# Reshaping a minibinder against ketol-acid reductoisomerase

Our target is the N-terminal Rossmann domain of ketol-acid reductoisomerase (NADP(+)) from Prochlorococcus marinus.

Target sequence: TQLFYDTDADLSLLNNKTIAIIGYGSQGHAHALNLKDSGMDVIVGLYKGSKSESKAINDGLEVFTVSEACEKADWIMILLPDEFQKDVYIKEIEPNLKEGKILSFAHGFNIRFGLIKPPSFVDVVMIAPKGPGHTVRWEYQNGQGVPALFAVEQDYSSNARSLAMAYAKGIGGTRAGILET

Starting binder: QNFKSEEDYRAYHKRVLIKQLEAELAQALQDKLELKAKTGDAKKARAIYKERVRQAMLKFISLQ

The two are predicted to dock like this:
């Protein structure tokens, strides 16, 4: 089956993980705040001087540089515009990848076209809510959710699929339905 | 369409189906917002939206 809801996902798989949200725009703020409200340990990674820093701090999130956030995190979710992802990945993210970390994207373009080539010792998953970030946040706050697509691009741990589903639950997607592509 | 392999054709087909699903989901969201604005009934608009999302996803599954 490819369609999943709340009862199909186990949020507790994330309990011992620090999740770094890289970027605090429309999707970034929604993922960070929904995961925090779900009880997860969430930090935000931003470049020095980012206009989003004060917003993330005012929203109650700890902010680090991208490199620092990636060093601290078990799960690294990249929510940067596609055109910036490769440079930030090479310079700030890849050096901090260790065996067993989880790398994720909301859009698979750079992975699928080989512009980002993660090492074999990490999980790589896509979780893509199908609505604007403000809707992803607002629906969660109202006890609802926005449907999401997800995919396992690389499964090092043998748990990548379950982990992707847990993340999708943490942002509210399983309330509306998540579809494995 | 001229495809180099069966694998290329299946990838193209899946991309077409995903685009169709995304369009249906976008329309369902737009209709929810309009119904809420027109009627003020957020619960009803959400219920209709959830069912449309479910049906769109089931349609995708049946077509791949």
């Amino acid at each position: 089956t490819q369609l999943f809801y709340d009862t199909d996902a186990d949020l507790s798989l994330l309990n011992n993980k620090t999740i770094a949200i890289i970027g605090y725009g429309s999707q970034g703020h929604a993922h960070a705040l929904n995961l925090k409200d779900s009880g997860m340990d969430v930090i935000v990674g931003l470049y020095k001087g980012s206009k989003s820093e004060s917003k993330a701090i005012n929203d109650g999130l700890e902010v680090f540089t991208v490199s620092e956030a990636c060093e601290k995190a078990d799960w690294i979710m990249i929510l940067l515009p596609d055109e910036f992802q490769k440079d930030v990945y090479i310079k700030e993210i890849e050096p901090n990848l260790k065996e067993g970390k989880i790398l994720s994207f909301a859009h698979g373009f750079n992975i699928r076209f080989g512009l980002i080539k993660p090492p074999s010792f990490v999980d790589v998953v896509m979780i893509a809510p199908k609505g604007p970030g403000h809707t992803v946040r607002w629906e969660y706050q109202n006890g609802q959710g926005v449907p999401a697509l997800f995919a396992v691009e690389q499964d090092y741990s043998s748990n990548a699929r379950s982990l992707a589903m847990a993340y999708a639950k943490g942002i509210g997607g399983t309330r509306a339905g998540i579809l494995e592509t | 369409q001229n495809f180099k392999s069966e694998e290329d054709y299946r990838a193209y087909h899946k991309r077409v189906l995903i685009k169709q699903l995304e369009a249906e989901l976008a329309q369902a969201l737009q209709d929810k917002l309009e119904l809420k604005a027109k009627t003020g009934d957020a619960k009803k608009a959400r219920a209709i939206y959830k069912e449309r999302v479910r049906q769109a996803m089931l349609k995708f599954i049946s077509l791949q």

Every structure and effect here is a model's prediction, untested by experiment.

## The binder's two helices

We begin with L25R+K50R, and the predicted effect on binding is strongly unfavorable. Leu25, in the binder's first helix, rests against target Lys130 and Pro147, while Lys50, in the second, grazes target Arg175. The variant cannot be placed reliably on the target. Extra positive charge near Lys130 may be the trouble, though we cannot separate the substitutions. The starting design remains our incumbent, the best so far.

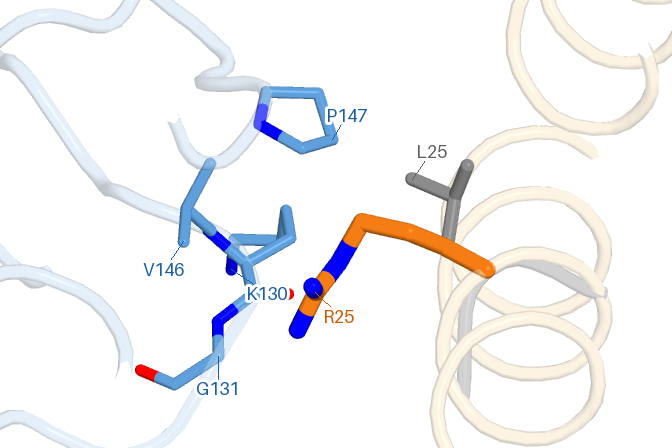
L25R is laid onto the earlier design's pose near target Lys130 and Pro147, with the old side chain gray, the new one orange and target residues blue. These views use one predicted model apiece and draw its polar contacts as dashes; only those that persist from model to model count as bonds in the text.

When L29I+R46E is modeled, the complex is about as stable as before, so the incumbent stays. Binder Ile29 touches target Thr135, as leucine does. Binder Glu46 keeps arginine's contact with target Gln144 and adds a hydrogen bond to it, and binder Tyr49 gains one to the backbone of target Gly145. But Glu46 also sits near the target's negative Glu139, so perhaps gains and repulsion cancel.

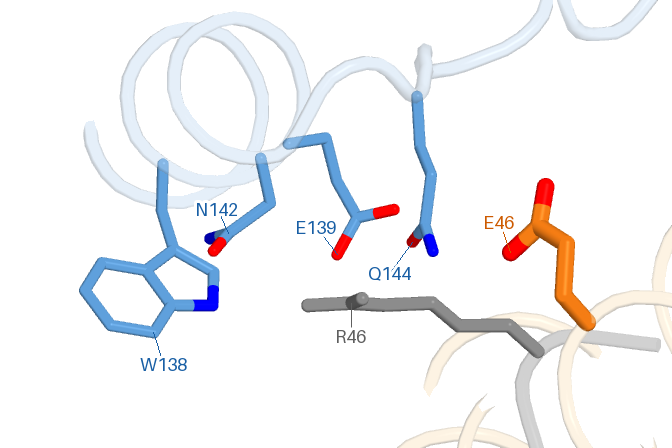
R46E is shown with target Trp138, Glu139, Asn142 and Gln144.

For the L58W variant, predicted affinity falls relative to the incumbent. Leu58, on the binder's second helix, lies against target Leu3; with tryptophan, no dependable binding position emerges. Both are hydrophobic, so I suspect the ring is too bulky.

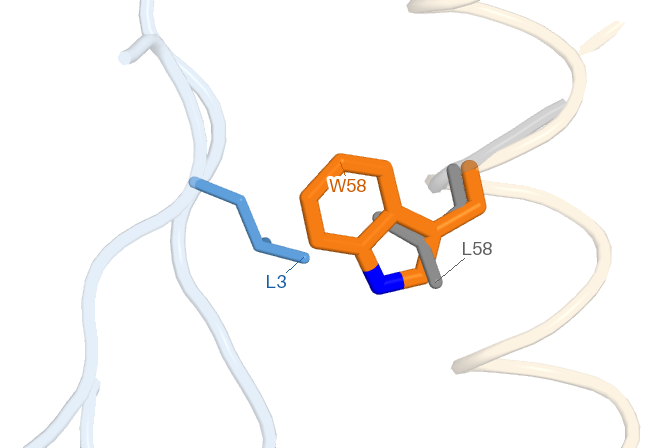
L58W appears beside target Leu3.

Set against the incumbent, Y49D+F60Y is far inferior in predicted binding. Binder Tyr49 brushes target Gly145 and Pro147, and binder Phe60 leans on target Leu179. The variant's placement is uncertain. Both substitutions bring polarity to largely nonpolar surfaces, and either could be costly.

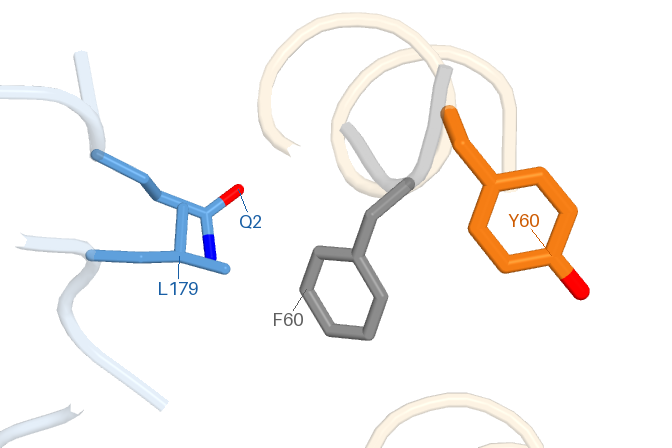
F60Y is laid onto the earlier design's pose beside target Gln2 and Leu179.

Next is L25V+V53A, whose computed effect on binding is very unfavorable. Binder Leu25 and Val53 meet target Pro147 from different helices, and with both shortened, the model finds no convincing arrangement. Plausibly, too little hydrophobic surface remains to cover the proline.

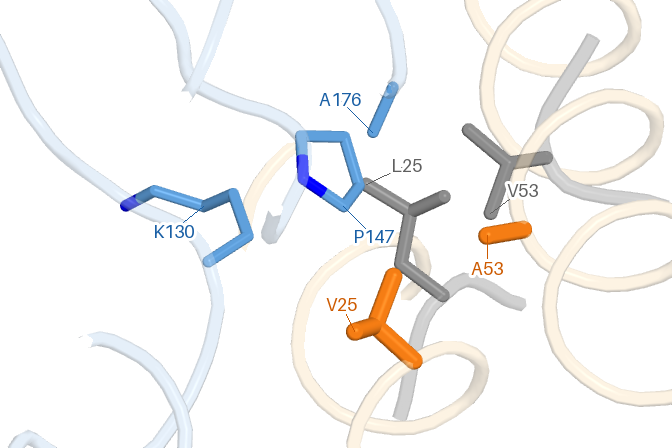
L25V+V53A is shown with target Lys130, Pro147 and Ala176.

When we model L21F+R46Q, the complex is destabilized. Binder Leu21 only skims target Leu149 and Leu179, whereas phenylalanine settles against Leu149. Binder Gln46 stays against target Gln144 and hydrogen-bonds to it. Farther away, however, binder Leu58 loses target Leu3, and binder Gln64 loses its hydrogen bond to target Gln2. The local gains may come at the price of the overall fit.

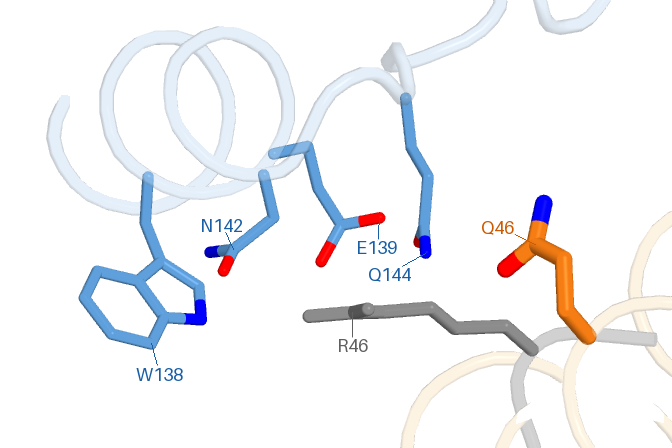
R46Q appears among target Trp138, Glu139, Asn142 and Gln144.

For E22Y, expected affinity drops sharply. Glu22, on the binder's first helix, lies along target Lys130 and forms a salt bridge with it. Tyrosine leaves the binder without a reliable position, presumably because a large neutral ring cannot replace that charge pairing.

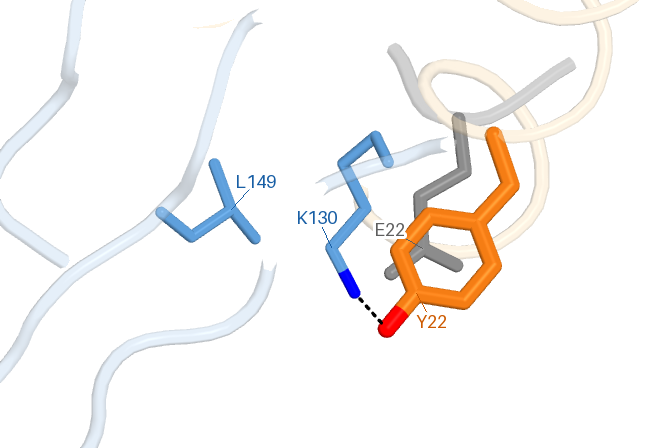
E22Y is drawn with target Lys130 and Leu149.

Compare I61L with the incumbent, and its predicted binding is inferior. Late in the binder's second helix, either side chain touches target Gln2 and Leu179, but with leucine, binder Gln64 no longer hydrogen-bonds to Gln2. Moving the side chain's branch point may nudge this end of the binder.

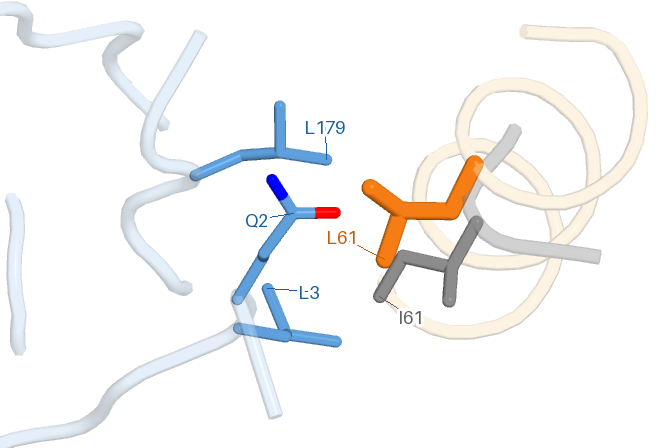
I61L is shown near target Gln2, Leu3 and Leu179.

## The second helix and the target's loops

Now take R46Q alone: the predicted effect on binding is strongly favorable, and it becomes the incumbent. Glutamine, like arginine, lies against target Gln144. Elsewhere, binder Tyr49 settles onto target Pro147 as binder Leu25 leaves it, and binder Met57 reaches target Ile178. My inference is that a smaller, neutral side chain lets the second helix seat better. We also learn that L21F is the liability in the earlier pairing.

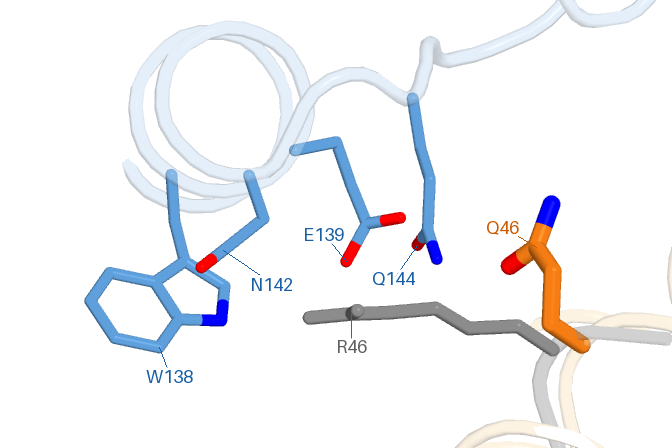
R46Q is drawn with target Trp138, Glu139, Asn142 and Gln144.

When K44A is modeled on this new background, the complex is essentially unaffected, and we do not carry it forward. Neither lysine nor alanine at this second-helix position makes a lasting target contact, which probably explains the indifference.

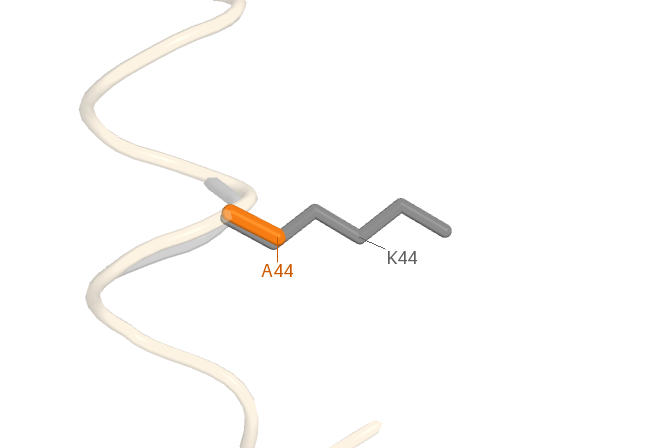
K44A is shown with no target residue close enough to draw.

For V53L+Q64H, computed affinity falls steeply. Binder Val53 sits against target Pro147, and Gln64, at the binder's tip, hydrogen-bonds to target Gln2. The variant has no trustworthy placement. Leucine may crowd the proline, or histidine may forfeit the hydrogen bond; we cannot tell which matters.

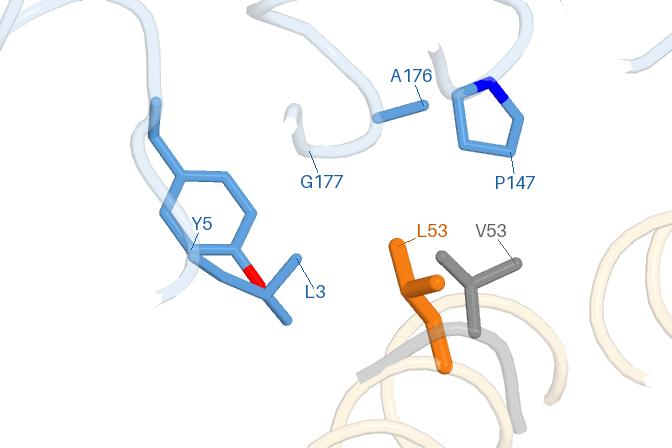
V53L appears with target Leu3, Tyr5, Pro147, Ala176 and Gly177.

Against the incumbent, M57L proves far inferior in modeled binding. Binder Met57 touches target Leu3, Gly177, Ile178 and Leu179. Leucine trades Ile178 for Pro147 and keeps the rest, which hardly explains so large a loss. Perhaps methionine's flexible, unbranched chain follows this surface more closely.

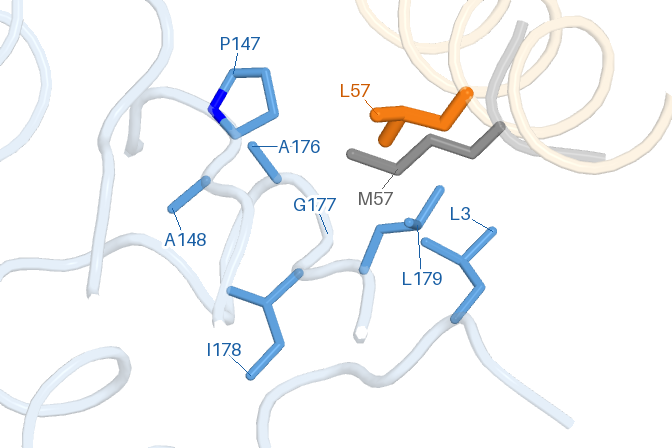
M57L is shown among target Leu3, Pro147, Gly177, Ile178 and Leu179.

## Around target Lys130 and Glu139

With E22K+L25V, the predicted effect on binding is unfavorable. The salt bridge to target Lys130 disappears, and binder Lys22 scarcely reaches that residue, as we might expect of like charges. Binder position 25 shifts from Lys130 to target Pro147, which binder Tyr49 loses. Binder Ile18 swaps target Thr181 for Leu149, binder Leu29 picks up target Glu139, and binder Lys14 approaches the target's positive Arg112. Charge reversal is a likely culprit, but it is not isolated here.

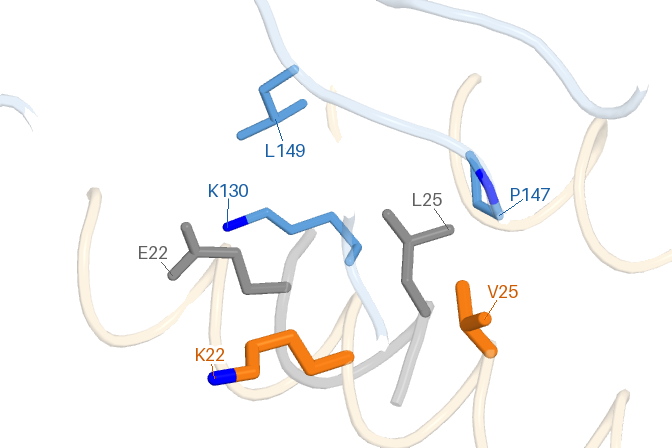
E22K+L25V is drawn with target Lys130, Pro147 and Leu149.

When K32Y+Q46N is modeled, the complex is stabilized, and both substitutions pass into the new incumbent. Lys32, on the binder's first helix, has a salt bridge to target Glu139 and a hydrogen bond to target Gln144. Tyrosine instead lies against Glu139 and hydrogen-bonds to it, while binder Lys36 takes over the salt bridge. Binder Asn46, still a neutral amide, keeps touching Gln144, and binder Glu22 gains contact with target Leu149. Fuller engagement of Glu139 may be the benefit, although neither substitution can claim it alone.

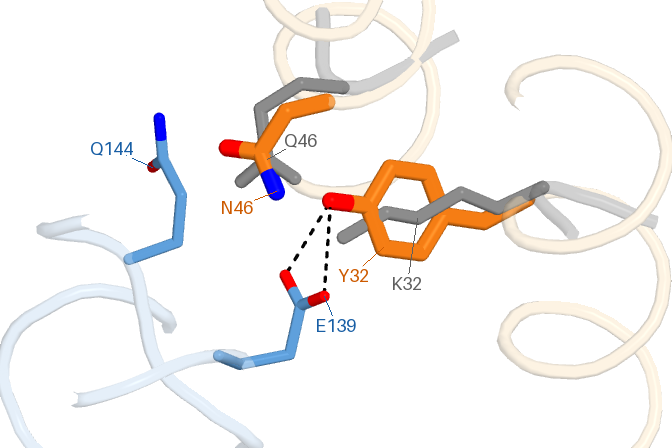
K32Y+Q46N appears beside target Glu139 and Gln144.

For I18R+Y32E, predicted affinity falls far below the incumbent's. Binder Ile18 rests on target Thr181, and binder Tyr32 engages target Glu139; after the substitutions, no clear binding arrangement survives. Each could introduce repulsion, arginine near target Arg112 and glutamate near Glu139.

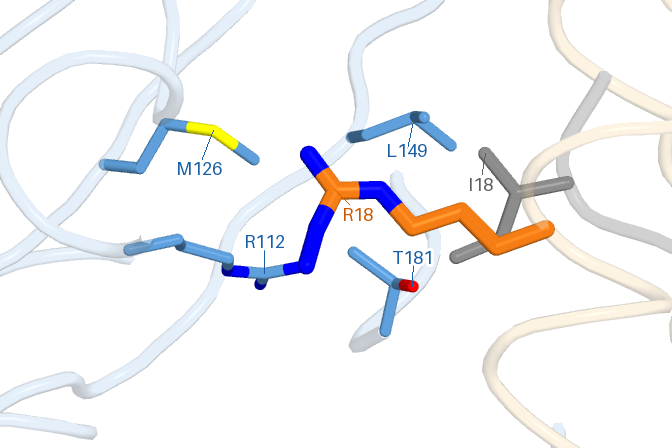
I18R is shown with target Arg112, Met126, Leu149 and Thr181.

## The target's nonpolar patch

We set K50M+L58F against the incumbent and find its computed binding greatly inferior. By now binder Lys50 lies against target Ala176, and binder Leu58 still meets target Leu3. The variant cannot be positioned with confidence. An aromatic ring at position 58 may fit poorly, echoing tryptophan, though losing the lysine could also contribute.

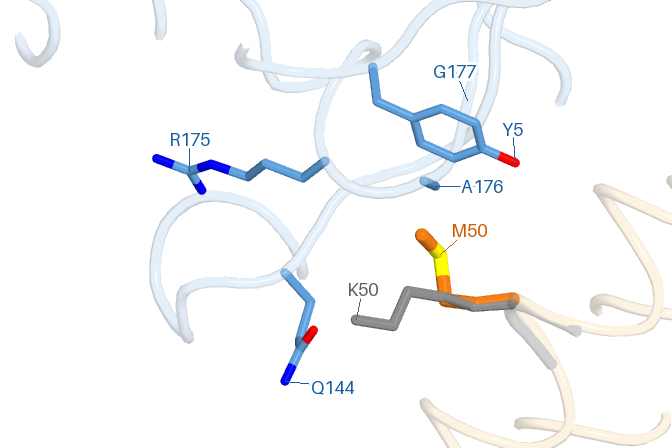
K50M is laid onto the earlier design's pose near target Tyr5, Gln144, Arg175 and Ala176.

For L21G, the predicted effect on binding is severely unfavorable. Binder Leu21 makes only glancing contact with target Leu149 and Leu179, yet glycine leaves no credible complex. Such light contacts do not account for that. Glycine may weaken the first helix or leave a cavity in the binder.

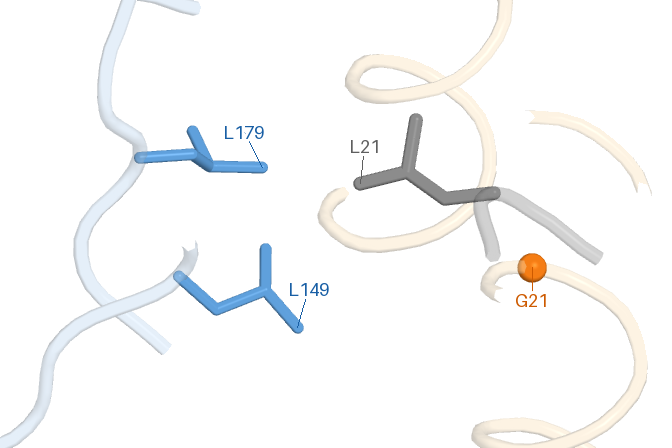
L21G is drawn beside target Leu149 and Leu179.

## The whole interface

Our best design carries K32Y+R46N relative to the start, with position 46 reached by way of glutamine. It is predicted to bind far better than the starting design, and its interface is modeled with confidence.

Final binder: QNFKSEEDYRAYHKRVLIKQLEAELAQALQDYLELKAKTGDAKKANAIYKERVRQAMLKFISLQ

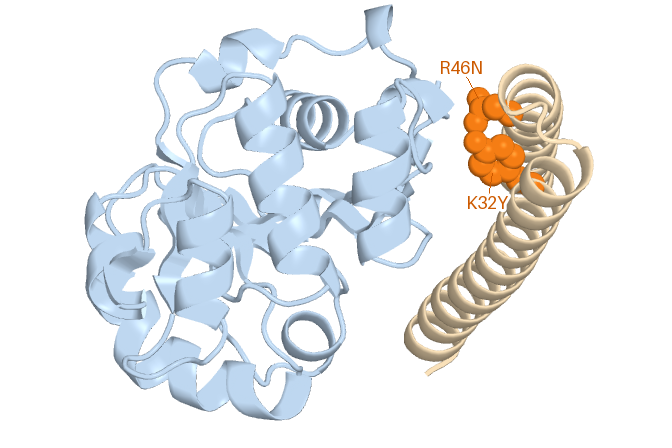
The whole final complex shows the target in pale blue and the binder in pale orange, with side chains that differ from the start as orange spheres.

So what does this target want? Across its nonpolar surface, the predictions favor closely fitted side chains: binder Tyr49 and Val53 on target Pro147, and binder Met57, Leu58, Phe60 and Ile61 over target Leu3 and Leu179. They also favor keeping the first helix's aliphatic Ile18, Leu21 and Leu25.

At the polar sites, they favor an acidic binder Glu22 facing target Lys130, binder Tyr32 and Lys36 around target Glu139, and binder Gln64 reaching target Gln2. The clearest single gain comes from a neutral amide at binder position 46, beside target Gln144.

As for what to avoid in the binder, single substitutions argue against glycine at 21, tyrosine at 22, tryptophan at 58, and even leucine at 57 or 61. Phenylalanine at 21 is costly alongside Gln46. Less certainly, since the evidence comes from pairs, the predictions discourage placing like charges together, resizing Val53 and adding polarity over the nonpolar patch.